The starting design was an antibody Fv directed at an (R)-specific enoyl-CoA hydratase from Alphaproteobacteria, and modelling could not settle on how it sat against the enzyme. Every structure and binding outcome here was predicted, and none was measured.

Target sequence: MKNDNITKSFRDMSLGMSSNFERIVTEEHINLFSEVSGDKNPLHLDEDFAKKTIFEGRIAHGMLTASHISAAIVNFAGPGWIYINQSLKFRSPVRIGDRVDTYLEVDKLIPEKFLVQMSTVCSVDKTIIIEGSATIKSPVN

Starting design: VH: QVQLQESGAGLVKPSETLSLTCGVAGGSMGTKLWSWIRQPPGKGLEWIGEILLKGLINYNPSLKSRVTISVDTSKSQFSLKLSSVTAADTAVYYCARRRFASGSSSAEDYWGQGTLVTVSS VL: DIQMTQSPSILSASVGDRVTITCRASQSVGDDLAWYQQKPGKAPTLVIYDASKLGSGVPSRFSGTESGTEFTLTISSLQPDDFATYYCQQLDGIPFTFGQGTKLEIK

Backbone model:
Amino acid sequence: MKNDNITKSFRDMSLGMSSNFERIVTEEHINLFSEVSGDKNPLHLDEDFAKKTIFEGRIAHGMLTASHISAAIVNFAGPGWIYINQSLKFRSPVRIGDRVDTYLEVDKLIPEKFLVQMSTVCSVDKTIIIEGSATIKSPVN
Amino acid sequence: QVQLQESGAGLVKPSETLSLTCGVAGGSMGTKLWSWIRQPPGKGLEWIGEILLKGLINYNPSLKSRVTISVDTSKSQFSLKLSSVTAADTAVYYCARRRFASGSSSAEDYWGQGTLVTVSS
Amino acid sequence: DIQMTQSPSILSASVGDRVTITCRASQSVGDDLAWYQQKPGKAPTLVIYDASKLGSGVPSRFSGTESGTEFTLTISSLQPDDFATYYCQQLDGIPFTFGQGTKLEIK
């Protein structure tokens, strides 16, 4: 297991700090996510079924795409920060082969609790896919 | 407090491009969505689109082929261009701010005072 | 597009009245609904966000509720400053559509 990121302390965080994380959604990712999550909705797995929906083809699990936010946070803050909460609004579907860009930005600091609140936004080709916010807690440095 | 102010030409000829700028004062432009909304005289409100920073954009599909929204963070401004205008584009144009919601989407919480743009020969 | 239908289009009322304005969405929008107040010649101002939460500085006589796809703005005791046009807006799906407005007039 390799994680070369140095863990930021709470003091290293400031309003407006930002990060980007990119990851392509593949058919294998969708199949693995279906297995690990138990979400076997044919909208994600069965092209013939999905073609008959308003999406006109398979789409990724919204939660698979949202899981990219967790990876982005570890990349940004370093290992050891504790994920406290996450809000999500799904705006547009993600398809097999889409490159999902995850944008993070610190928008509030709560020093008395060592909490950082941040905007978490996923996009494909500059179209917003997921809007949201997260709260993470410093590992107490 | 955030303050928003629209500026631009109030008269535009048919088939030309409507161009407006919104100045943003009293706050940073990050972590927010910057919106354009219009209201034809005596009518209701129509959402045109929004931008987060220099590239994350949503447009009203009915206007998407004619609309460009852009941001210049060095000037604390964002802009609207609407091409090939007709009399139907005559309206008061508002700029506004929408913030990301914690657990839900936010509303347009700050608005500019609006500027009337008339499309006439 | 998600259609937002407001009723009534015009509501006449007196100071001190309890008034209710309704907005109905053509499909579920969750709690992604805002209410705005607009006075003649002025920009809209936020009254309610997330269906039921008061905007900053908004008097507590304003409240919002939801039931399924139906959203209600209530003013518990109407004041002179409350005569205006009210709009709902859904923020669930692009385009973020507004209702057609309800004009609240003095009786």
């Amino acid at each position: 297991m390799k994680n070369d990121n140095i863990t930021k302390s709470f003091r290293d965080m400031s309003l407006g700090m930002s990060s980007n994380f990119e990851r392509i959604v593949t058919e294998e990712h969708i199949n693995l996510f279906s297995e690990v999550s138990g979400d076997k909705n044919p909208l994600h797995l069965d092209e013939d079924f999905a073609k008959k929906t308003i999406f006109e083809g398979r789409i990724a699990h919204g939660m698979l795409t949202a899981s990219h936010i967790s990876a982005a946070i570890v990349n940004f803050a370093g290992p050891g920060w504790i994920y406290i909460n996450q809000s999500l609004k799904f705006r547009s579907p993600v398809r097999i082969g889409d490159r999902v860009d995850t944008y993070l930005e610190v928008d509030k600091l709560i020093p008395e609790k060592f909490l950082v609140q941040m905007s978490t936004v996923c996009s494909v080709d500059k179209t917003i896919i997921i809007e949201g916010s997260a709260t993470i807690k410093s590992p107490v440095n | 407090q955030v303050q928003l102010q629209e500026s631009g030409a109030g008269l535009v000829k048919p088939s030309e491009t409507l161009s407006l700028t919104c100045g943003v004062a009293g706050g940073s432009m990050g972590t927010k969505l910057w919106s354009w909304i219009r209201q034809p005289p005596g009518k209701g409100l129509e959402w045109i689109g929004e931008i987060l920073l220099k590239g994350l954009i949503n447009y009203n599909p009915s206007l998407k082929s004619r609309v460009t929204i852009s941001v210049d963070t060095s000037k604390s401004q964002f802009s609207l261009k609407l091409s090939s205008v007709t009399a139907a584009d005559t309206a008061v144009y508002y700029c506004a701010r929408r913030r990301f919601a914690s657990g839900s989407s936010s509303a347009e919480d700050y608005w500019g005072q609006g500027t009337l743009v008339t499309v006439s020969s | 597009d998600i259609q937002m239908t407001q009723s009534p289009s015009i509501l006449s009322a007196s100071v001190g009245d309890r008034v209710t304005i309704t907005c109905r969405a053509s499909q579920s929008v969750g709690d992604d609904l805002a209410w705005y107040q607009q006075k003649p010649g002025k920009a809209p101002t936020l009254v309610i966000y997330d269906a039921s939460k008061l905007g900053s500085g908004v008097p507590s006589r304003f409240s919002g509720t939801e039931s399924g796809t139906e959203f209600t703005l209530t003013i518990s005791s109407l004041q002179p400053d409350d005569f205006a046009t009210y709009y709902c807006q859904q923020l669930d799906g692009i385009p973020f559509t507004f209702g057609q407005g309800t004009k609240l007039e003095i009786k």

Residues are numbered sequentially along each chain, without an antibody numbering scheme.

## Round 1: light-chain Phe96

Light-chain phenylalanine 96 was changed to leucine, replacing an aromatic ring in CDR-L3 whose partners could not be assigned. The variant performed about as well as the start in silico and was set aside. Its placement remained uncertain.

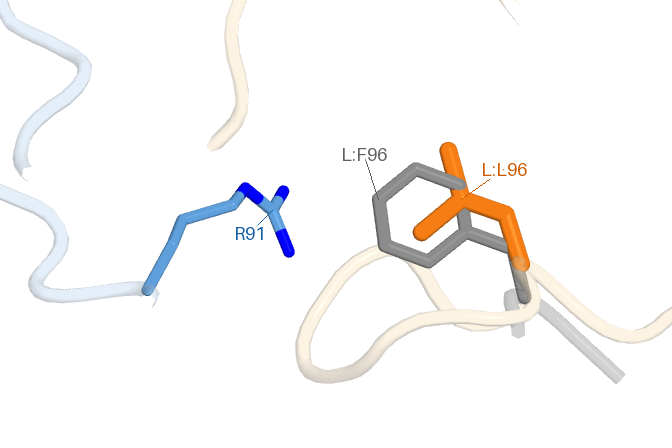
Light-chain phenylalanine 96 to leucine beside target Arg91, with the old side chain gray, the new one orange and target residues blue, as in all close-ups. In every panel, a dashed line is a polar contact in that particular model; the text counts only contacts that most of the models share.

## Round 2: light-chain Asp32

In CDR-L1, light-chain aspartate 32, also without assignable contacts, went to glutamate. Expected binding hardly moved, and the start remained the current lead. The same charge on a longer side chain did not settle the pose.

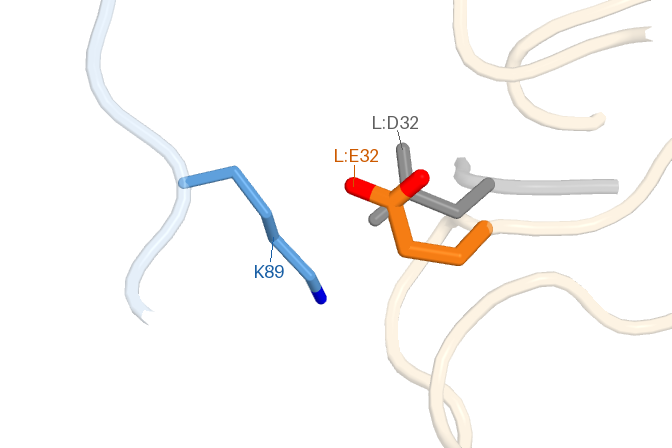
Light-chain aspartate 32 to glutamate, with target Lys89.

## Round 3: heavy-chain Ala101

Heavy-chain alanine 101 to proline altered a CDR-H3 residue whose contacts were unresolved. The variant ran level with the current lead in silico and was dropped. Proline restricts the backbone and removes its amide hydrogen, but no reliable pose emerged.

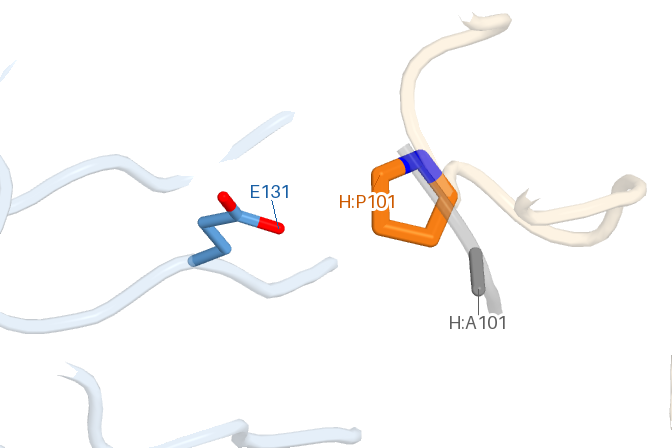
Heavy-chain alanine 101 to proline, with target Glu131.

## Round 4: heavy-chain Gly55

Heavy-chain glycine 55, in CDR-H2 and without defined partners, was changed to leucine. This variant was expected to be a weaker binder, so glycine stayed. Its placement was still unclear, but the loop may need a backbone shape that glycine adopts more easily.

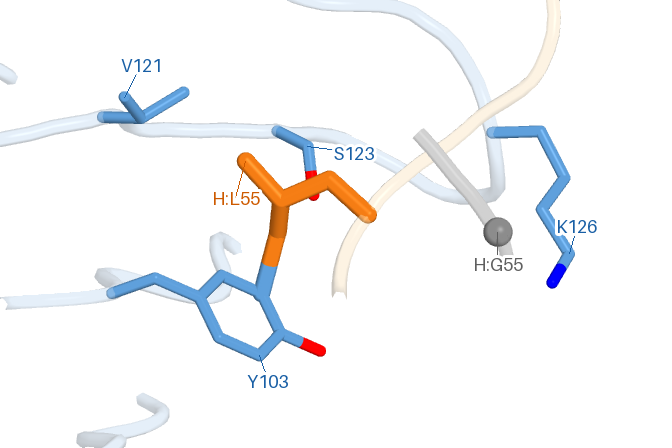
Heavy-chain glycine 55 to leucine, with target Tyr103, Val121, Ser123 and Lys126.

## Round 5: heavy-chain Asn58

Further along CDR-H2, heavy-chain asparagine 58, whose contacts were likewise unknown, went to valine. The variant underperformed in silico and was discarded. Losing a hydrogen-bonding amide may have been costly, though there was no dependable pose to confirm it.

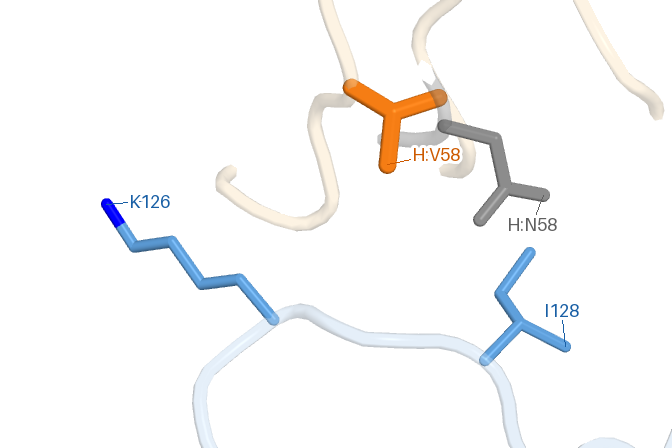
Heavy-chain asparagine 58 to valine, with target Lys126 and Ile128.

## Round 6: heavy-chain Asn58 again

The same heavy-chain asparagine 58 was next changed to isoleucine. A weaker binder was again expected, and asparagine stayed. The pose remained unresolved, but the two results suggest that nonpolar, beta-branched side chains suit this position poorly.

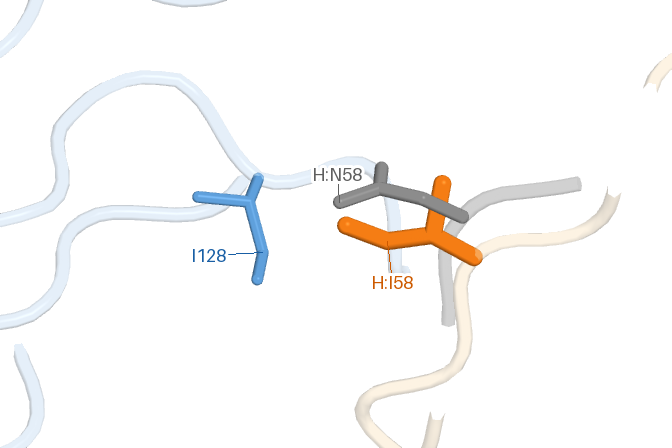
Heavy-chain asparagine 58 to isoleucine, with target Ile128.

## Round 7: heavy-chain Ile57

Heavy-chain isoleucine 57, another CDR-H2 residue without assignable partners, was changed to threonine. The variant outperformed the start in silico and became the current lead.

The Fv now had a defined pose, in which the backbone of heavy-chain Thr57 hydrogen-bonded to the backbones of target Lys126 and Ile128, much as neighbouring strands pair. Threonine keeps isoleucine's strand-friendly branching but is smaller and more polar, which may have let the loop lie against this stretch. Because the bonds involved main-chain atoms, the side chain probably helped indirectly.

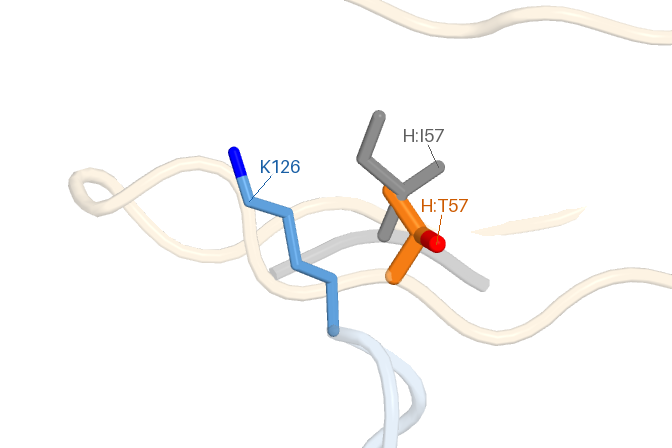
Heavy-chain isoleucine 57 to threonine, with target Lys126.

## Round 8: heavy-chain Ser105

Heavy-chain serine 105, a CDR-H3 residue with no lasting hold on the target, went to glycine. Expected binding was essentially unchanged, and the substitution was not kept. Glycine also stayed clear of the target, while a new backbone hydrogen bond from heavy-chain Ala101 to target Glu131 brought no evident benefit.

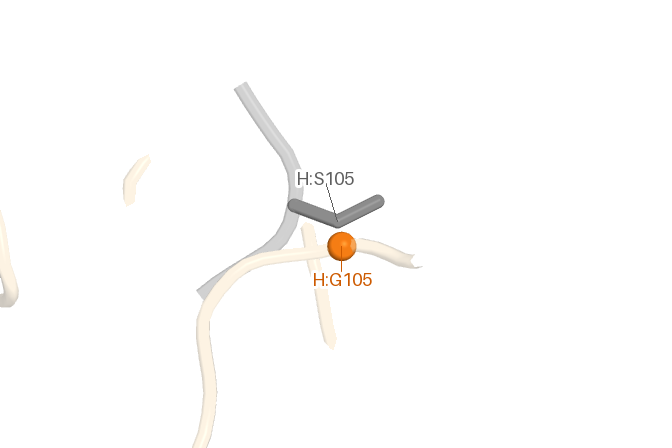
Heavy-chain serine 105 to glycine, with no target residue near enough to draw.

## Round 9: heavy-chain Lys54

Heavy-chain lysine 54, which rested against target Tyr103 from CDR-H2, was changed to isoleucine. The result was expected to be a stronger binder and took over as the current lead. Isoleucine lay against the same tyrosine. A compact hydrocarbon probably suited that ring better than a flexible, charged side chain that is costly to shield from water.

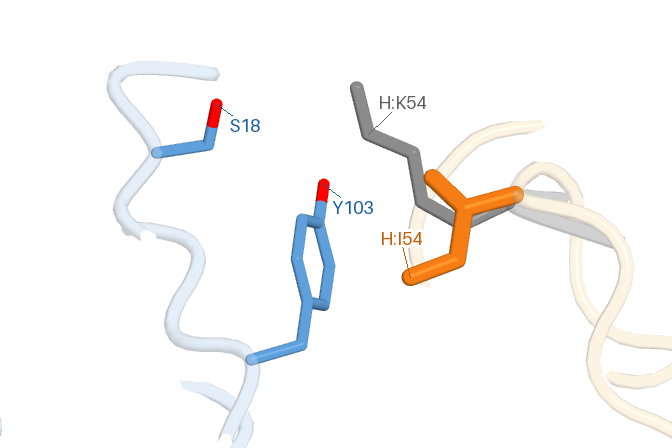
Heavy-chain lysine 54 to isoleucine, with target Ser18 and Tyr103.

## Round 10: heavy-chain Leu53

Next door, heavy-chain leucine 53, which had no consistent target partner, went to histidine. The variant outperformed the current lead by a wide margin in silico and replaced it.

Histidine packed against target Tyr103 and hydrogen-bonded to target Glu105. Its ring offers both a flat face and polar nitrogens, which likely matched this pairing of aromatic and acidic residues on one strand. The gain came despite the loss of a salt bridge between light-chain Asp92 and target Lys89.

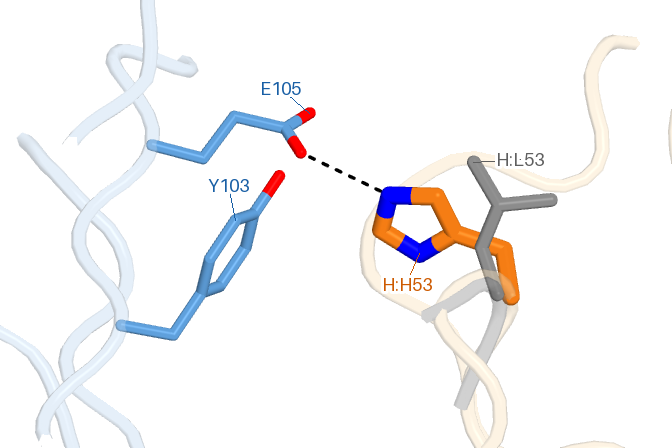
Heavy-chain leucine 53 to histidine, with target Tyr103 and Glu105.

## Round 11: heavy-chain Glu108

Heavy-chain glutamate 108 to phenylalanine changed a CDR-H3 position with no regular target contact. The variant matched the current lead in silico and was left behind. The ring found no partner, and although light-chain Asp92 regained its salt bridge to target Lys89, that seemed to count for little.

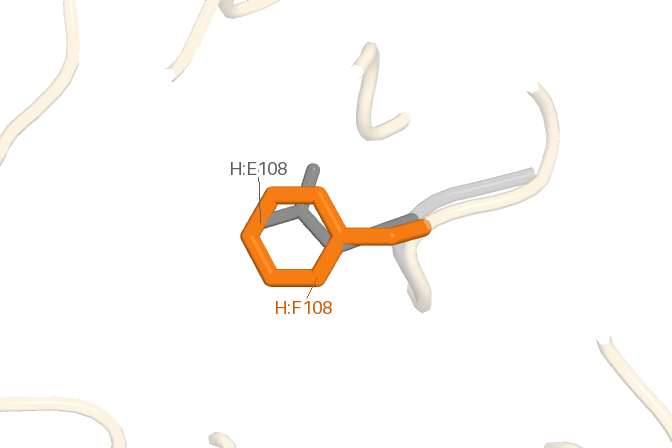
Heavy-chain glutamate 108 to phenylalanine, with no target residue in drawing range.

## Round 12: heavy-chain Thr31

In CDR-H1, heavy-chain threonine 31, which sat against target Glu105 and Ser119, was changed to serine. Neither a stronger nor a weaker binder was expected, so threonine stayed. Serine hydrogen-bonded to both residues and added a backbone hydrogen bond to Glu105, perhaps offsetting the packing lost with the methyl group.

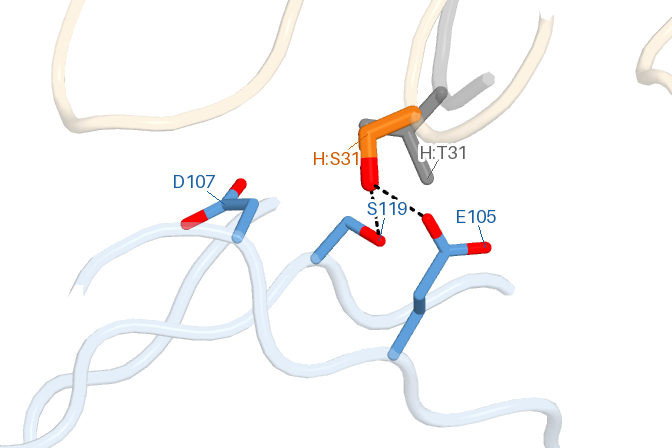
Heavy-chain threonine 31 to serine, with target Glu105, Asp107 and Ser119.

## Round 13: heavy-chain Arg99 and Glu108

Heavy-chain arginine 99 to proline was combined with heavy-chain glutamate 108 to phenylalanine. Neither original CDR-H3 residue engaged the target consistently. The pair made no real difference in silico and was not retained. Both replacements also lacked stable contacts, which may explain the tolerance.

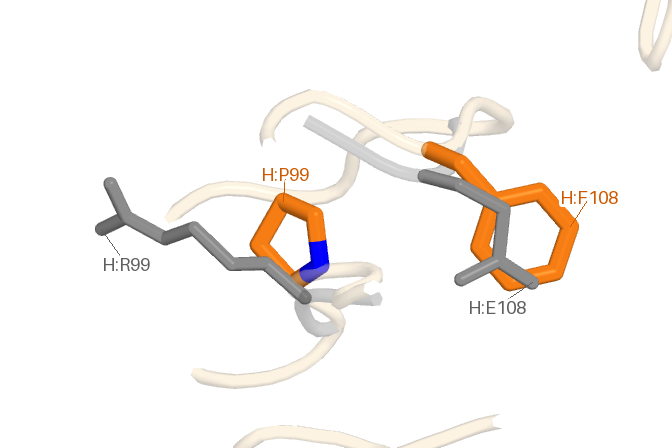
Heavy-chain arginine 99 to proline and glutamate 108 to phenylalanine, with no target residue close enough to show.

## Round 14: heavy-chain Leu56 and Gly103

Heavy-chain leucine 56 to valine came with heavy-chain glycine 103 to serine. The CDR-H2 leucine lay against target Ser123, Lys126 and Ile128, while the CDR-H3 glycine only grazed target Ser87. Expected binding stayed about the same, and the current lead stood.

Valine kept the leucine's partners, serine made no lasting contact, and heavy-chain Asn58 came to rest on target Ile128. A smaller aliphatic residue seemed adequate at position 56, though it was not tested alone.

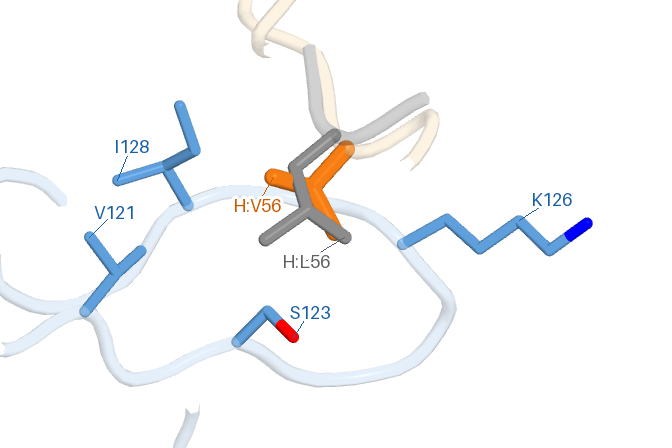
Heavy-chain leucine 56 to valine, with target Val121, Ser123, Lys126 and Ile128.

## Round 15: heavy-chain Arg99

Heavy-chain arginine 99, still without a regular partner, was changed to proline on its own. In silico this was roughly a tie, and arginine was retained. Proline did not engage the target either, suggesting that little depended on this side chain in this background.

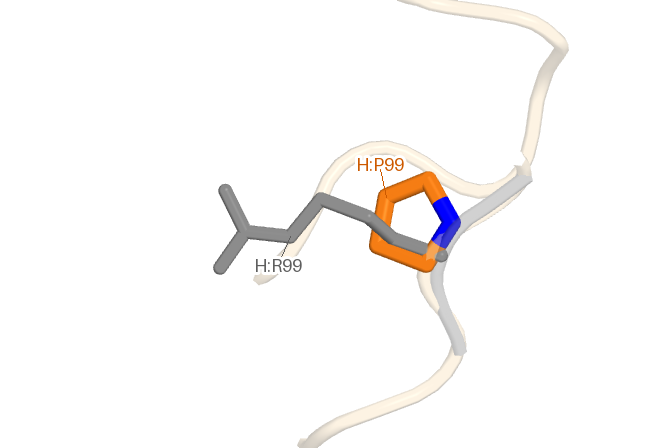
Heavy-chain arginine 99 to proline, with no target residue near enough to draw.

## Round 16: heavy-chain Glu50 and Arg98

Heavy-chain glutamate 50 to aspartate was paired with heavy-chain arginine 98 to tyrosine. The CDR-H2 glutamate sat near the similarly charged target Glu131. The CDR-H3 arginine formed a salt bridge with Glu131 but also lay close to the positive target Arg91. The double variant was expected to be a stronger binder and became the current lead.

Aspartate remained near Glu131, and tyrosine had no persistent target contact. Heavy-chain Asn58 gained packing against target Ile128 and a hydrogen bond to Glu131. Meanwhile, heavy-chain Arg99 came close to target Arg91, and heavy-chain Phe100 lost its packing against target Ser119, Val121 and Glu131. The polar groups around Glu131 may have found a better arrangement, but these mixed changes do not clearly explain the gain, and neither substitution can be credited alone.

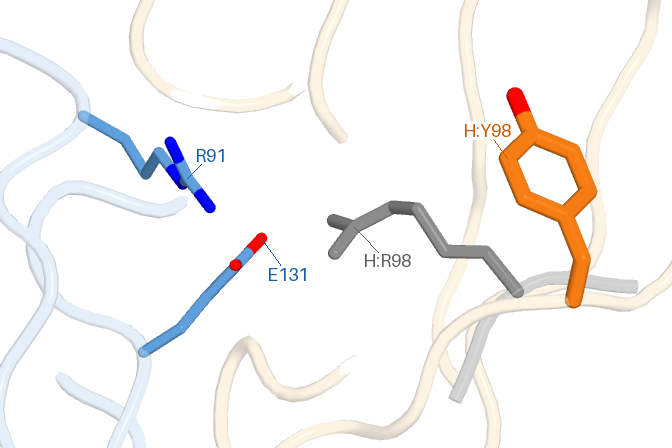
Heavy-chain arginine 98 to tyrosine, with target Arg91 and Glu131.

## The resulting design

The round 16 variant was the best overall, far outperforming the start in silico with a confidently modelled interface. It carried five heavy-chain substitutions, giving Asp50, His53, Ile54, Thr57 and Tyr98.

Final design: VH: QVQLQESGAGLVKPSETLSLTCGVAGGSMGTKLWSWIRQPPGKGLEWIGDILHIGLTNYNPSLKSRVTISVDTSKSQFSLKLSSVTAADTAVYYCARYRFASGSSSAEDYWGQGTLVTVSS VL: DIQMTQSPSILSASVGDRVTITCRASQSVGDDLAWYQQKPGKAPTLVIYDASKLGSGVPSRFSGTESGTEFTLTISSLQPDDFATYYCQQLDGIPFTFGQGTKLEIK

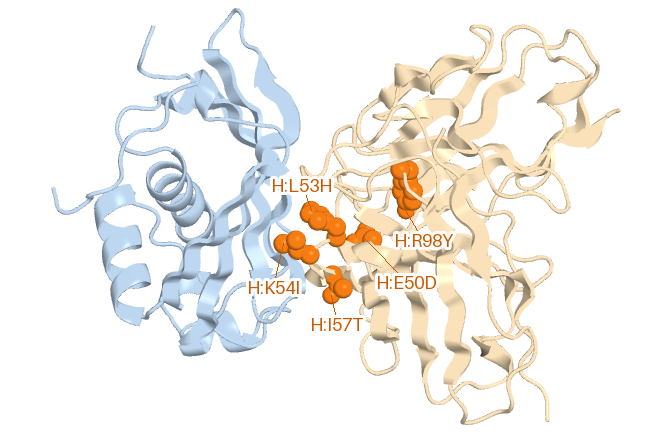
The whole final complex, with the target pale blue, the binder pale orange and side chains that differ from the start as orange spheres.

On this largely beta-strand surface, the predictions favored an interface anchored by heavy-chain CDR-H2. That meant threonine at 57 for backbone pairing with target Lys126 and Ile128, a hydrogen-bonding ring at 53 for target Tyr103 and Glu105, and aliphatic residues at 52, 54 and 56 against target Val121, Tyr103 and Ile128, respectively. Heavy-chain Asp50 and Tyr98 were favored as a pair, and either small hydroxyl residue served at heavy-chain 31.

Around that core, heavy-chain Ala101 and Ser102 paired with the backbone of target Gly132, and heavy-chain Arg99 ended in a salt bridge with target Glu131. Light-chain Asp32 supplied an acid for target Lys89, while light-chain Ile94 and Phe96 lay against target Arg91.

The predictions argued against bulk at heavy-chain Gly55 and branched hydrocarbons in place of heavy-chain Asn58, although both were tested before the pose was defined. They offered no reward for the substitutions tried at heavy-chain 105 and 108, away from the target.